Reshaping a minibinder against a DinB family protein

A protein surface that mixes carboxylates, aromatic rings and open loop backbone poses an awkward chemical problem. Covering its nonpolar parts is favorable, but every polar group that loses its water along the way needs a new partner. The site considered here, on a DinB family protein from Streptosporangiaceae, was such a surface.

The target sequence, possibly one domain of the protein, was: MTSPRELPADVAHVQDMRDFAAYLEIMADDFDADRADWERQRREGKQFVDGRWSSMYVGDFLRTWAAWLADGCLREGAPVKDDVDPLTWQSLALQIHVAHLYE

The starting binder, a helical miniprotein of 88 residues, was: PPSREEQDRSKAVRQFRMVREAAARGISVEEYVRRLGLGGLAVEILKLMERAYRAKSREEIEELAKEAEKYPRWRGIEEAAVEELESR

The predicted pose of the binder on its target:
């Protein structure tokens, strides 16, 4: 029996489409808060502004998600493929969780 | 909206924070990345950042930056690592 990866709490609670829709709202709110905090740091004159989301534009987010799939799931011997295949509402939420952090 | 350079610096800061978090938890960057489901390139960059975090001199950081030139965001990594070294 393979020990599963410990899921982030917000992802662990996603079981069906309704849970997933709620998860997207949580992520959108977190993005908005992160951008507000990023802008606040910038206004304060910080040379090195810290943010939680890896991408600030939707195109970059989608490219990052695709890159993570290629690197973590599609290459030979990929270490995390089993976490997201088969596709479920929960595994889709996991992909979004990782994509917002992946670089 | 942020410029590409500002985004690259922000990415470097975030990566260095991940290195500090792994160190604070007493785990390797590889284990930290594994727990987050990140792989491939992120692991390679974070391993270089871990070496930079533990560097004892600016010369060591400059050598690591040269090794990291193949990654698009290496400038932010070098600047962040120098700041970390000088704050200790």

All structures and binding outcomes were computed, and none was checked by experiment. Each design was made from, and compared with, the best one so far, called the working design. The starting binder held that role first, although it could not be placed reliably on the target.

The first design, p.Arg35Tyr in binder helix 2, was predicted to bind about as well as the start. Exchanging a positive charge for an aromatic ring left the binding mode unresolved, so there were no dependable contacts to compare. The mutation was not kept.

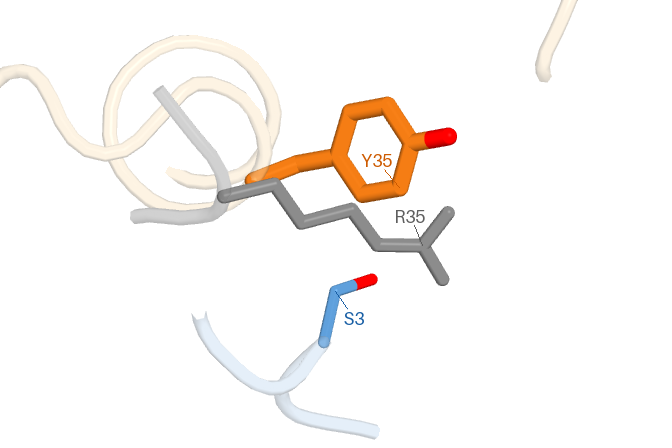
The site of p.Arg35Tyr near target Ser3, with the old side chain gray, the new one orange and the target blue, as in all close-ups. The close-ups each come from a single predicted structure, whose polar contacts are dashed; the text counts only contacts that most of the models share.

With p.Ser10Tyr + p.Gln15Asp + p.Gly37Val, predicted binding became weaker. The first two mutations lay in helix 1 and the third in the loop after helix 2. Neither this design nor its parent had a trustworthy placement, so contacts could not explain the decline, and the starting binder remained the working design.

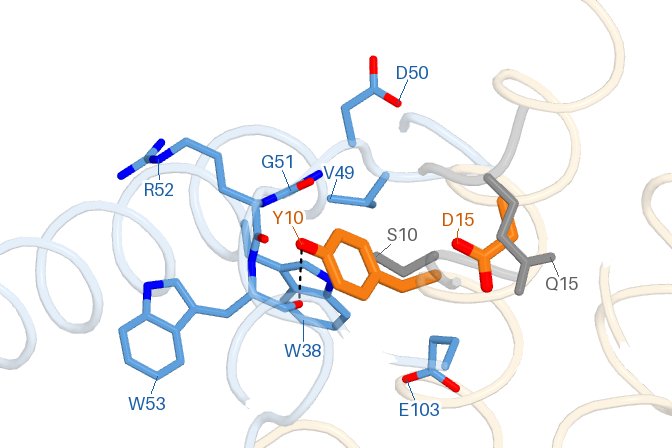
Mutations p.Ser10Tyr + p.Gln15Asp beside target Trp38, Val49 to Trp53, and Glu103.

The design p.Leu41Lys + p.Ala42Met + p.Trp74Tyr was predicted to bind far more tightly, and a well-defined complex emerged. In binder helix 3, Lys41 rested against target Asp71 and formed a backbone hydrogen bond to it, while Met42 lay against target Tyr102 and Glu103. Tyr74, in helix 5, made no lasting contact. Lysine suits an acidic neighbor and flexible methionine can mold itself to a ring, but no single mutation could be credited. All three were carried forward.

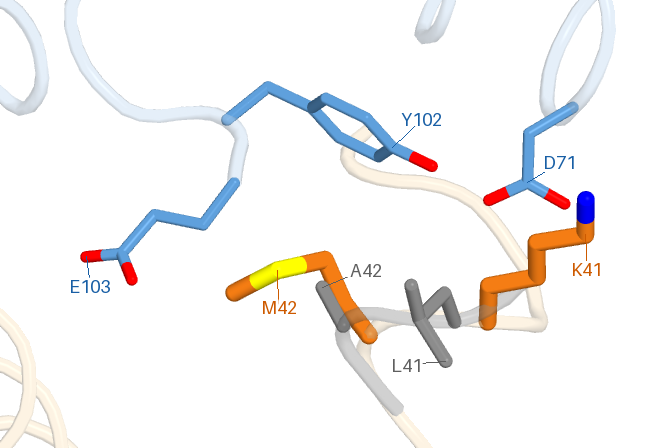
Mutations p.Leu41Lys + p.Ala42Met with target Asp71, Tyr102 and Glu103.

Next came p.Asp8Tyr + p.Arg58Lys + p.Glu83Arg + p.Glu84Tyr, which was predicted to bind more tightly and became the working design. Binder positions 8 and 58, in helices 1 and 4, had no persistent target contact before or after. In helix 5, Tyr84 settled against target Phe48, whereas Arg83 only grazed that ring, which Glu83 had leaned on, and Ala80 lost touch with it. Elsewhere, binder Pro2 gained a backbone hydrogen bond to target Tyr57, and binder Ser10 stopped packing against target Trp38. The new aromatic pairing may have helped, though it was not tested alone.

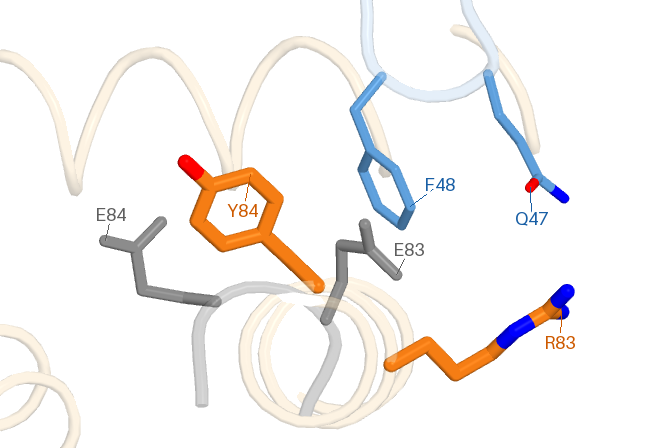
Mutations p.Glu83Arg + p.Glu84Tyr near target Gln47 and Phe48, with the old binder laid onto the new pose.

Far weaker binding was predicted for p.Ser10Pro + p.Lys11Tyr + p.Arg14Glu, all in helix 1. Binder Ser10 had hydrogen-bonded to target Trp38 and the Val49 backbone, and binder Lys11 to the backbone of target Ser54. Binder Arg14 had bonded to the target backbone at Gly51, Arg52 and Leu101 while forming a salt bridge with Glu103. Glutamate cannot donate such hydrogen bonds and would repel that carboxylate, and proline probably strained the helix. The design had no reliable placement and was discarded.

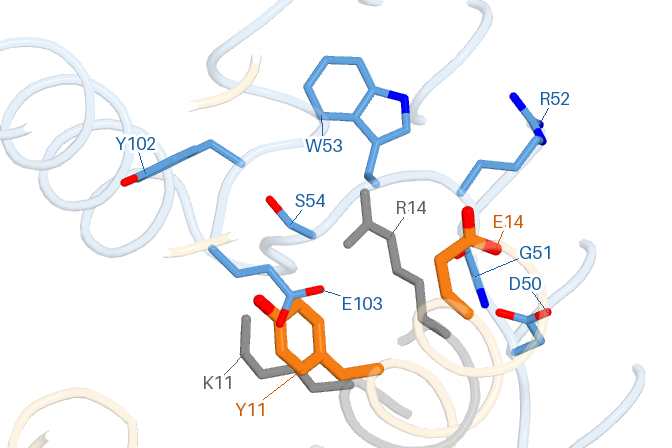
Mutations p.Lys11Tyr + p.Arg14Glu laid onto the earlier pose, with target Asp50 to Ser54, Tyr102 and Glu103.

Another helix 1 design, p.Gln7Pro + p.Val13Trp + p.Gln15His + p.Arg17Ile, was predicted to bind far more weakly and was dropped. Binder Gln7 had lain against target Met56 and Tyr57, Val13 against target Phe48 and Asp50, and Gln15 had hydrogen-bonded to target Glu103. Binder Arg17 had paired with target Asp50 and bonded to the Gly51 backbone. No clear binding mode survived. Proline in the helix, crowding by tryptophan and the missing salt bridge were all plausible causes.

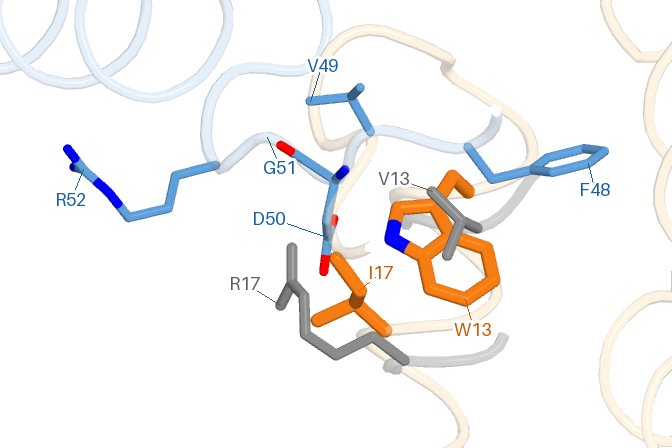
Mutations p.Val13Trp + p.Arg17Ile laid onto the earlier pose, with target Phe48 to Arg52.

The combination p.Ser3Thr + p.Ile45Met + p.Leu64Ala was predicted to bind more tightly and was adopted. These positions, in the opening loop, helix 3 and helix 4 respectively, made no sustained target contact with either side chain. Binder Arg73 did gain a hydrogen bond to target Thr64, which suggested a small shift in how the binder sat, but the contacts offered no direct explanation.

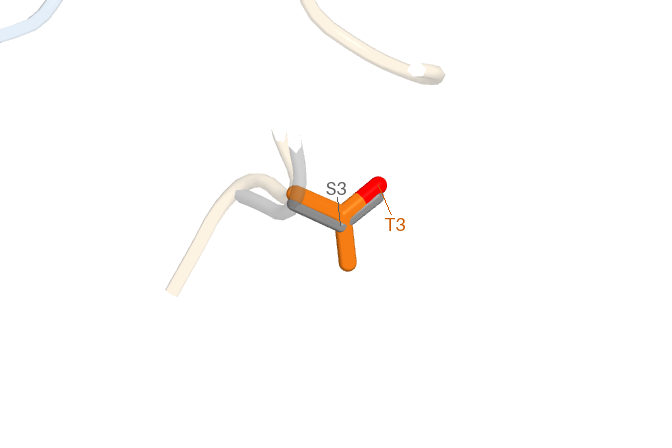
The site of p.Ser3Thr, with no target residue close enough to draw.

For p.Arg34Lys + p.Gly37Pro + p.Arg73Glu, the prediction was far weaker binding. Lys34 in helix 2 gained a backbone hydrogen bond to target Arg5. Pro37 in the following loop kept its backbone bond to target Trp68 and added packing against target Trp68, Val80, Asp83, Leu94 and Val98. In helix 5, however, Glu73 lost all of arginine's contacts with target Thr64, Ala67 and Glu103, and some helix 1 contacts slipped as well. A charge reversal beside an acidic surface may have outweighed the extra packing. The working design stayed as it was.

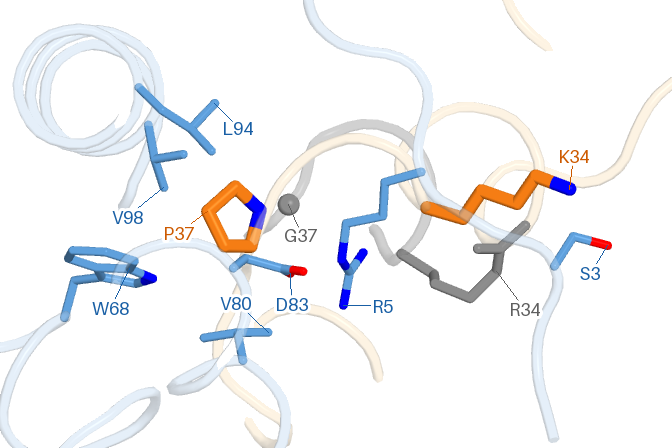
Mutations p.Arg34Lys + p.Gly37Pro with target Arg5, Trp68, Val80, Asp83, Leu94 and Val98.

The single mutation p.Pro2Ala, in the opening loop, left predicted binding essentially unchanged and was not retained. Alanine gave up proline's contacts with target Arg35 and Met56, but still touched target Trp38 and kept the backbone hydrogen bond to target Tyr57. The proline ring therefore seemed to add little, and a main-chain bond can often outlast a change of side chain.

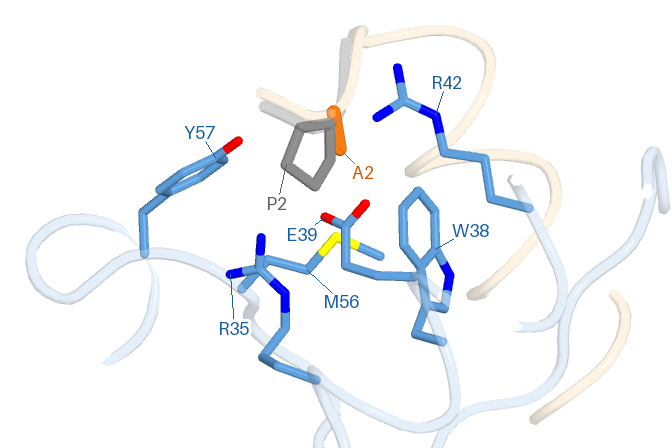
Mutation p.Pro2Ala among target Arg35, Trp38, Glu39, Arg42, Met56 and Tyr57.

The design p.Gly40Ser + p.Lys41Leu + p.Met42Ala + p.Tyr84Glu was predicted to bind more weakly and was set aside. Around the start of helix 3, Ser40, Leu41 and Ala42 all made backbone hydrogen bonds to target Asp71. Yet Ala42 no longer reached target Glu103, binder Gln15 lost its hydrogen bond to that residue, and a glutamate replaced the ring against target Phe48. The added bonds apparently did not make up for these changes or for the shift toward negative charge.

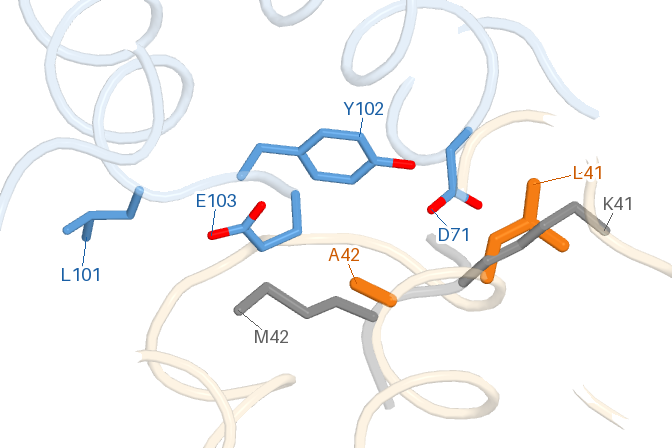
Mutations p.Lys41Leu + p.Met42Ala with target Asp71, Leu101, Tyr102 and Glu103.

With p.Gln15Arg + p.Leu38Phe + p.Met42Ala, the binder was predicted to bind about as tightly as the working design, which stayed in place. Arg15 in helix 1 formed a salt bridge with target Glu103. Loop residue Phe38 traded target Val98 for Glu103, while Ala42 kept only target Tyr102. Binder Lys11 gained a salt bridge with target Asp60, and binder Arg14 switched backbone partners. Gains and losses may have cancelled, and Met42 was evidently replaceable in this setting.

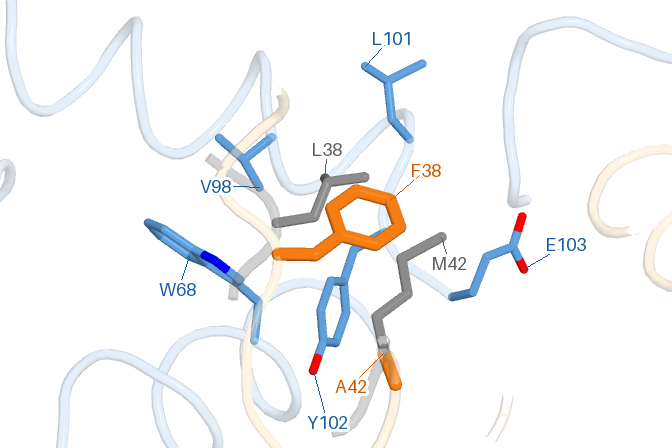
Mutations p.Leu38Phe + p.Met42Ala with target Trp68, Val98 and Leu101 to Glu103.

The set p.Ser10Leu + p.Leu38Met + p.Arg73Tyr + p.Tyr84Val was predicted to bind far more weakly and was rejected. It removed the hydrogen-bonding hydroxyl of binder Ser10 and altered the leucine that had nestled against target Val98, Leu101 and Tyr102. It also took away the arginine bonded to target Thr64 and Glu103 and the ring beside target Phe48. With several patches disturbed and no dependable complex left, the cause could not be narrowed down.

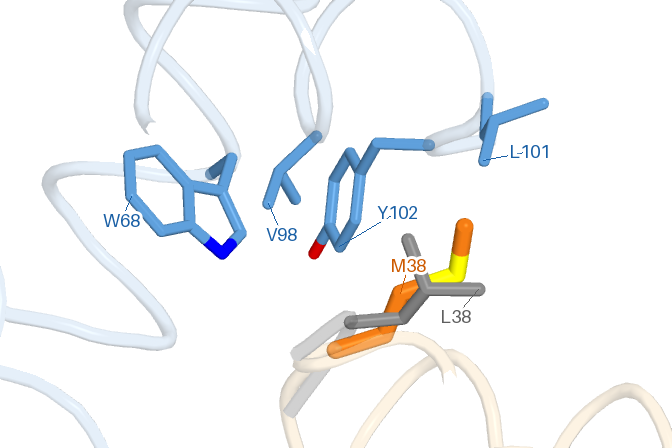
Mutation p.Leu38Met near target Trp68, Val98, Leu101 and Tyr102.

On its own, p.Glu78Phe in helix 5 gave tighter predicted binding and joined the working design. Neither side chain held a contact with the target. Elsewhere, binder Arg4 gained a salt bridge with target Asp60, Lys41 a backbone hydrogen bond to target Tyr102, and Met45 packing against target Glu103, while binder Arg14, Gln15 and Arg73 each gave up an interaction. The benefit belonged to this mutation but was presumably indirect, through altered internal packing or less negative charge near an acidic target.

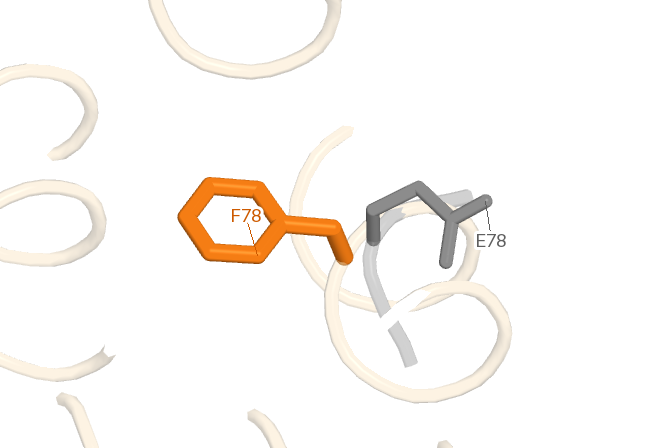
The site of p.Glu78Phe, with no target residue near enough to show.

In helix 1, p.Gln7Tyr + p.Arg9Leu + p.Ser10Leu weakened predicted binding and was not kept. Tyr7 added hydrogen bonds to target Asp60 and the Met56 backbone. Leu9 still touched target Phe48 but lost arginine's bond to target Gln47, and Leu10 exchanged serine's hydrogen bonds for packing against target Trp38, Asp50 and Met56. The bonds from binder Pro2 to target Tyr57 and from binder Arg4 to target Asp60 also disappeared. Nonpolar bulk seemed a poor substitute for this polar network.

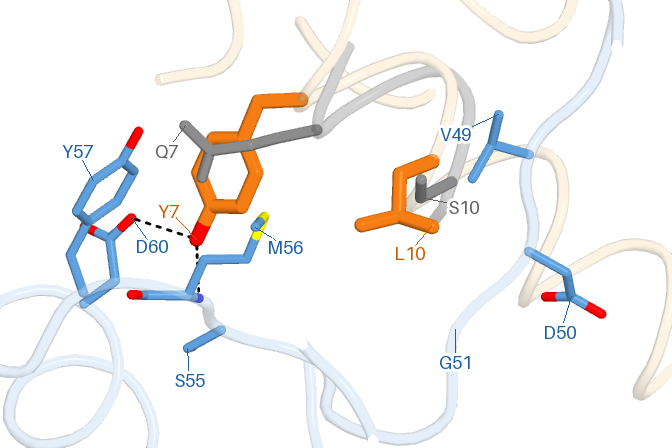
Mutations p.Gln7Tyr + p.Ser10Leu with target Val49 to Gly51, Ser55 to Tyr57, and Asp60.

The design p.Gln7Tyr + p.Arg9Glu + p.Leu38Phe was predicted to bind far more weakly and was abandoned. Tyr7 again bonded to target Asp60, Glu9 swapped the bond to target Gln47 for a salt bridge with target Arg42, and Phe38 kept leucine's partners. However, binder Gly37 and Lys41 lost their backbone bonds to target Trp68 and Tyr102, respectively, and binder Lys11 stopped packing against target Glu103. Since Phe38 had been tolerated in another combination, the helix 1 mutations or the set as a whole may have unsettled the fit.

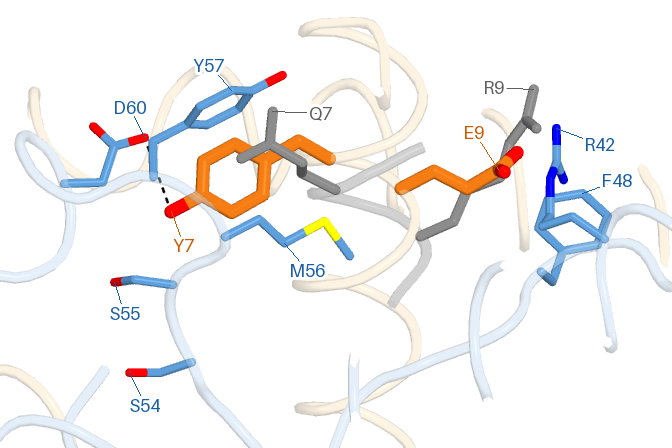
Mutations p.Gln7Tyr + p.Arg9Glu with target Arg42, Phe48, Ser54 to Tyr57, and Asp60.

For p.Arg4Glu + p.Lys11Pro + p.Met42Phe, binding was predicted to be far weaker, and the mutations were discarded. In helix 1, Arg4 and Lys11 had formed salt bridges with target Asp60 and Glu103, respectively, while Met42 in helix 3 had rested against target Tyr102 and Glu103. The new design could not be positioned with confidence. Charge reversal, a helix-breaking proline and a rigid ring replacing a pliable chain could each have contributed.

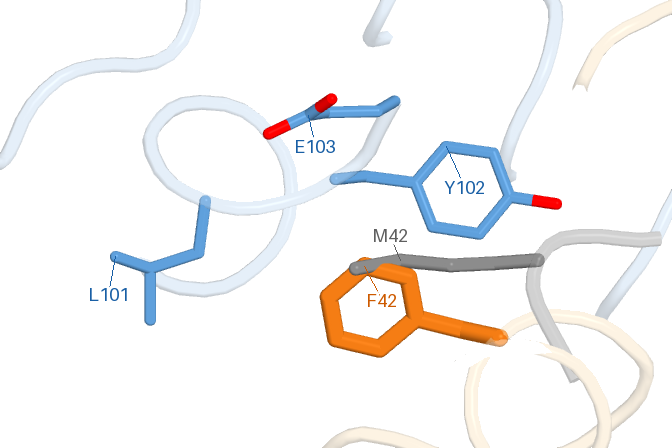
Mutation p.Met42Phe beside target Leu101, Tyr102 and Glu103.

The best design overall was the one that acquired p.Glu78Phe. It had a confidently modelled interface and was predicted to bind far more tightly than the start. In full, it carried p.Ser3Thr + p.Asp8Tyr + p.Leu41Lys + p.Ala42Met + p.Ile45Met + p.Arg58Lys + p.Leu64Ala + p.Trp74Tyr + p.Glu78Phe + p.Glu83Arg + p.Glu84Tyr.

Its sequence was: PPTREEQYRSKAVRQFRMVREAAARGISVEEYVRRLGLGGKMVEMLKLMERAYRAKSKEEIEEAAKEAEKYPRYRGIFEAAVRYLESR

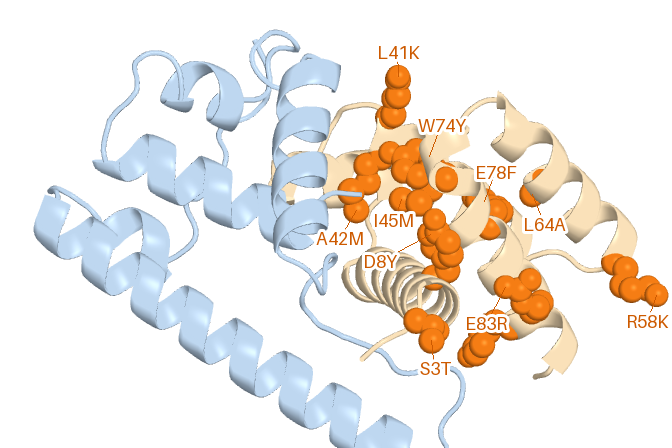
The whole final complex, with the target pale blue, the binder pale orange and side chains that differ from the start as orange spheres.

The predictions favored a binder that met the target's carboxylates with long, positive side chains: Arg4 for target Asp60, Lys11 and Arg14 for target Glu103, Arg17 for target Asp50, and Lys41 and Arg73 for target Asp71. Helix 1 carried much of the interface, and it fared best with glutamine at position 7, arginine at 9 and a small, hydrogen-bonding serine at 10.

Packing completed the favored arrangement, with binder Leu38, Met42, Met45, Tyr74 and Ile77 around the end of the target chain, and Val13 and aromatic Tyr84 against target Phe48. Phenylalanine was preferred to glutamate at binder position 78 even without a direct contact. The predictions disfavored designs with prolines in helix 1, acidic replacements for the interface arginines, or bulky residues at positions 7 and 10, although these warnings all came from combined mutations. Extra local contacts did not ensure tighter predicted binding when established polar interactions were lost with them.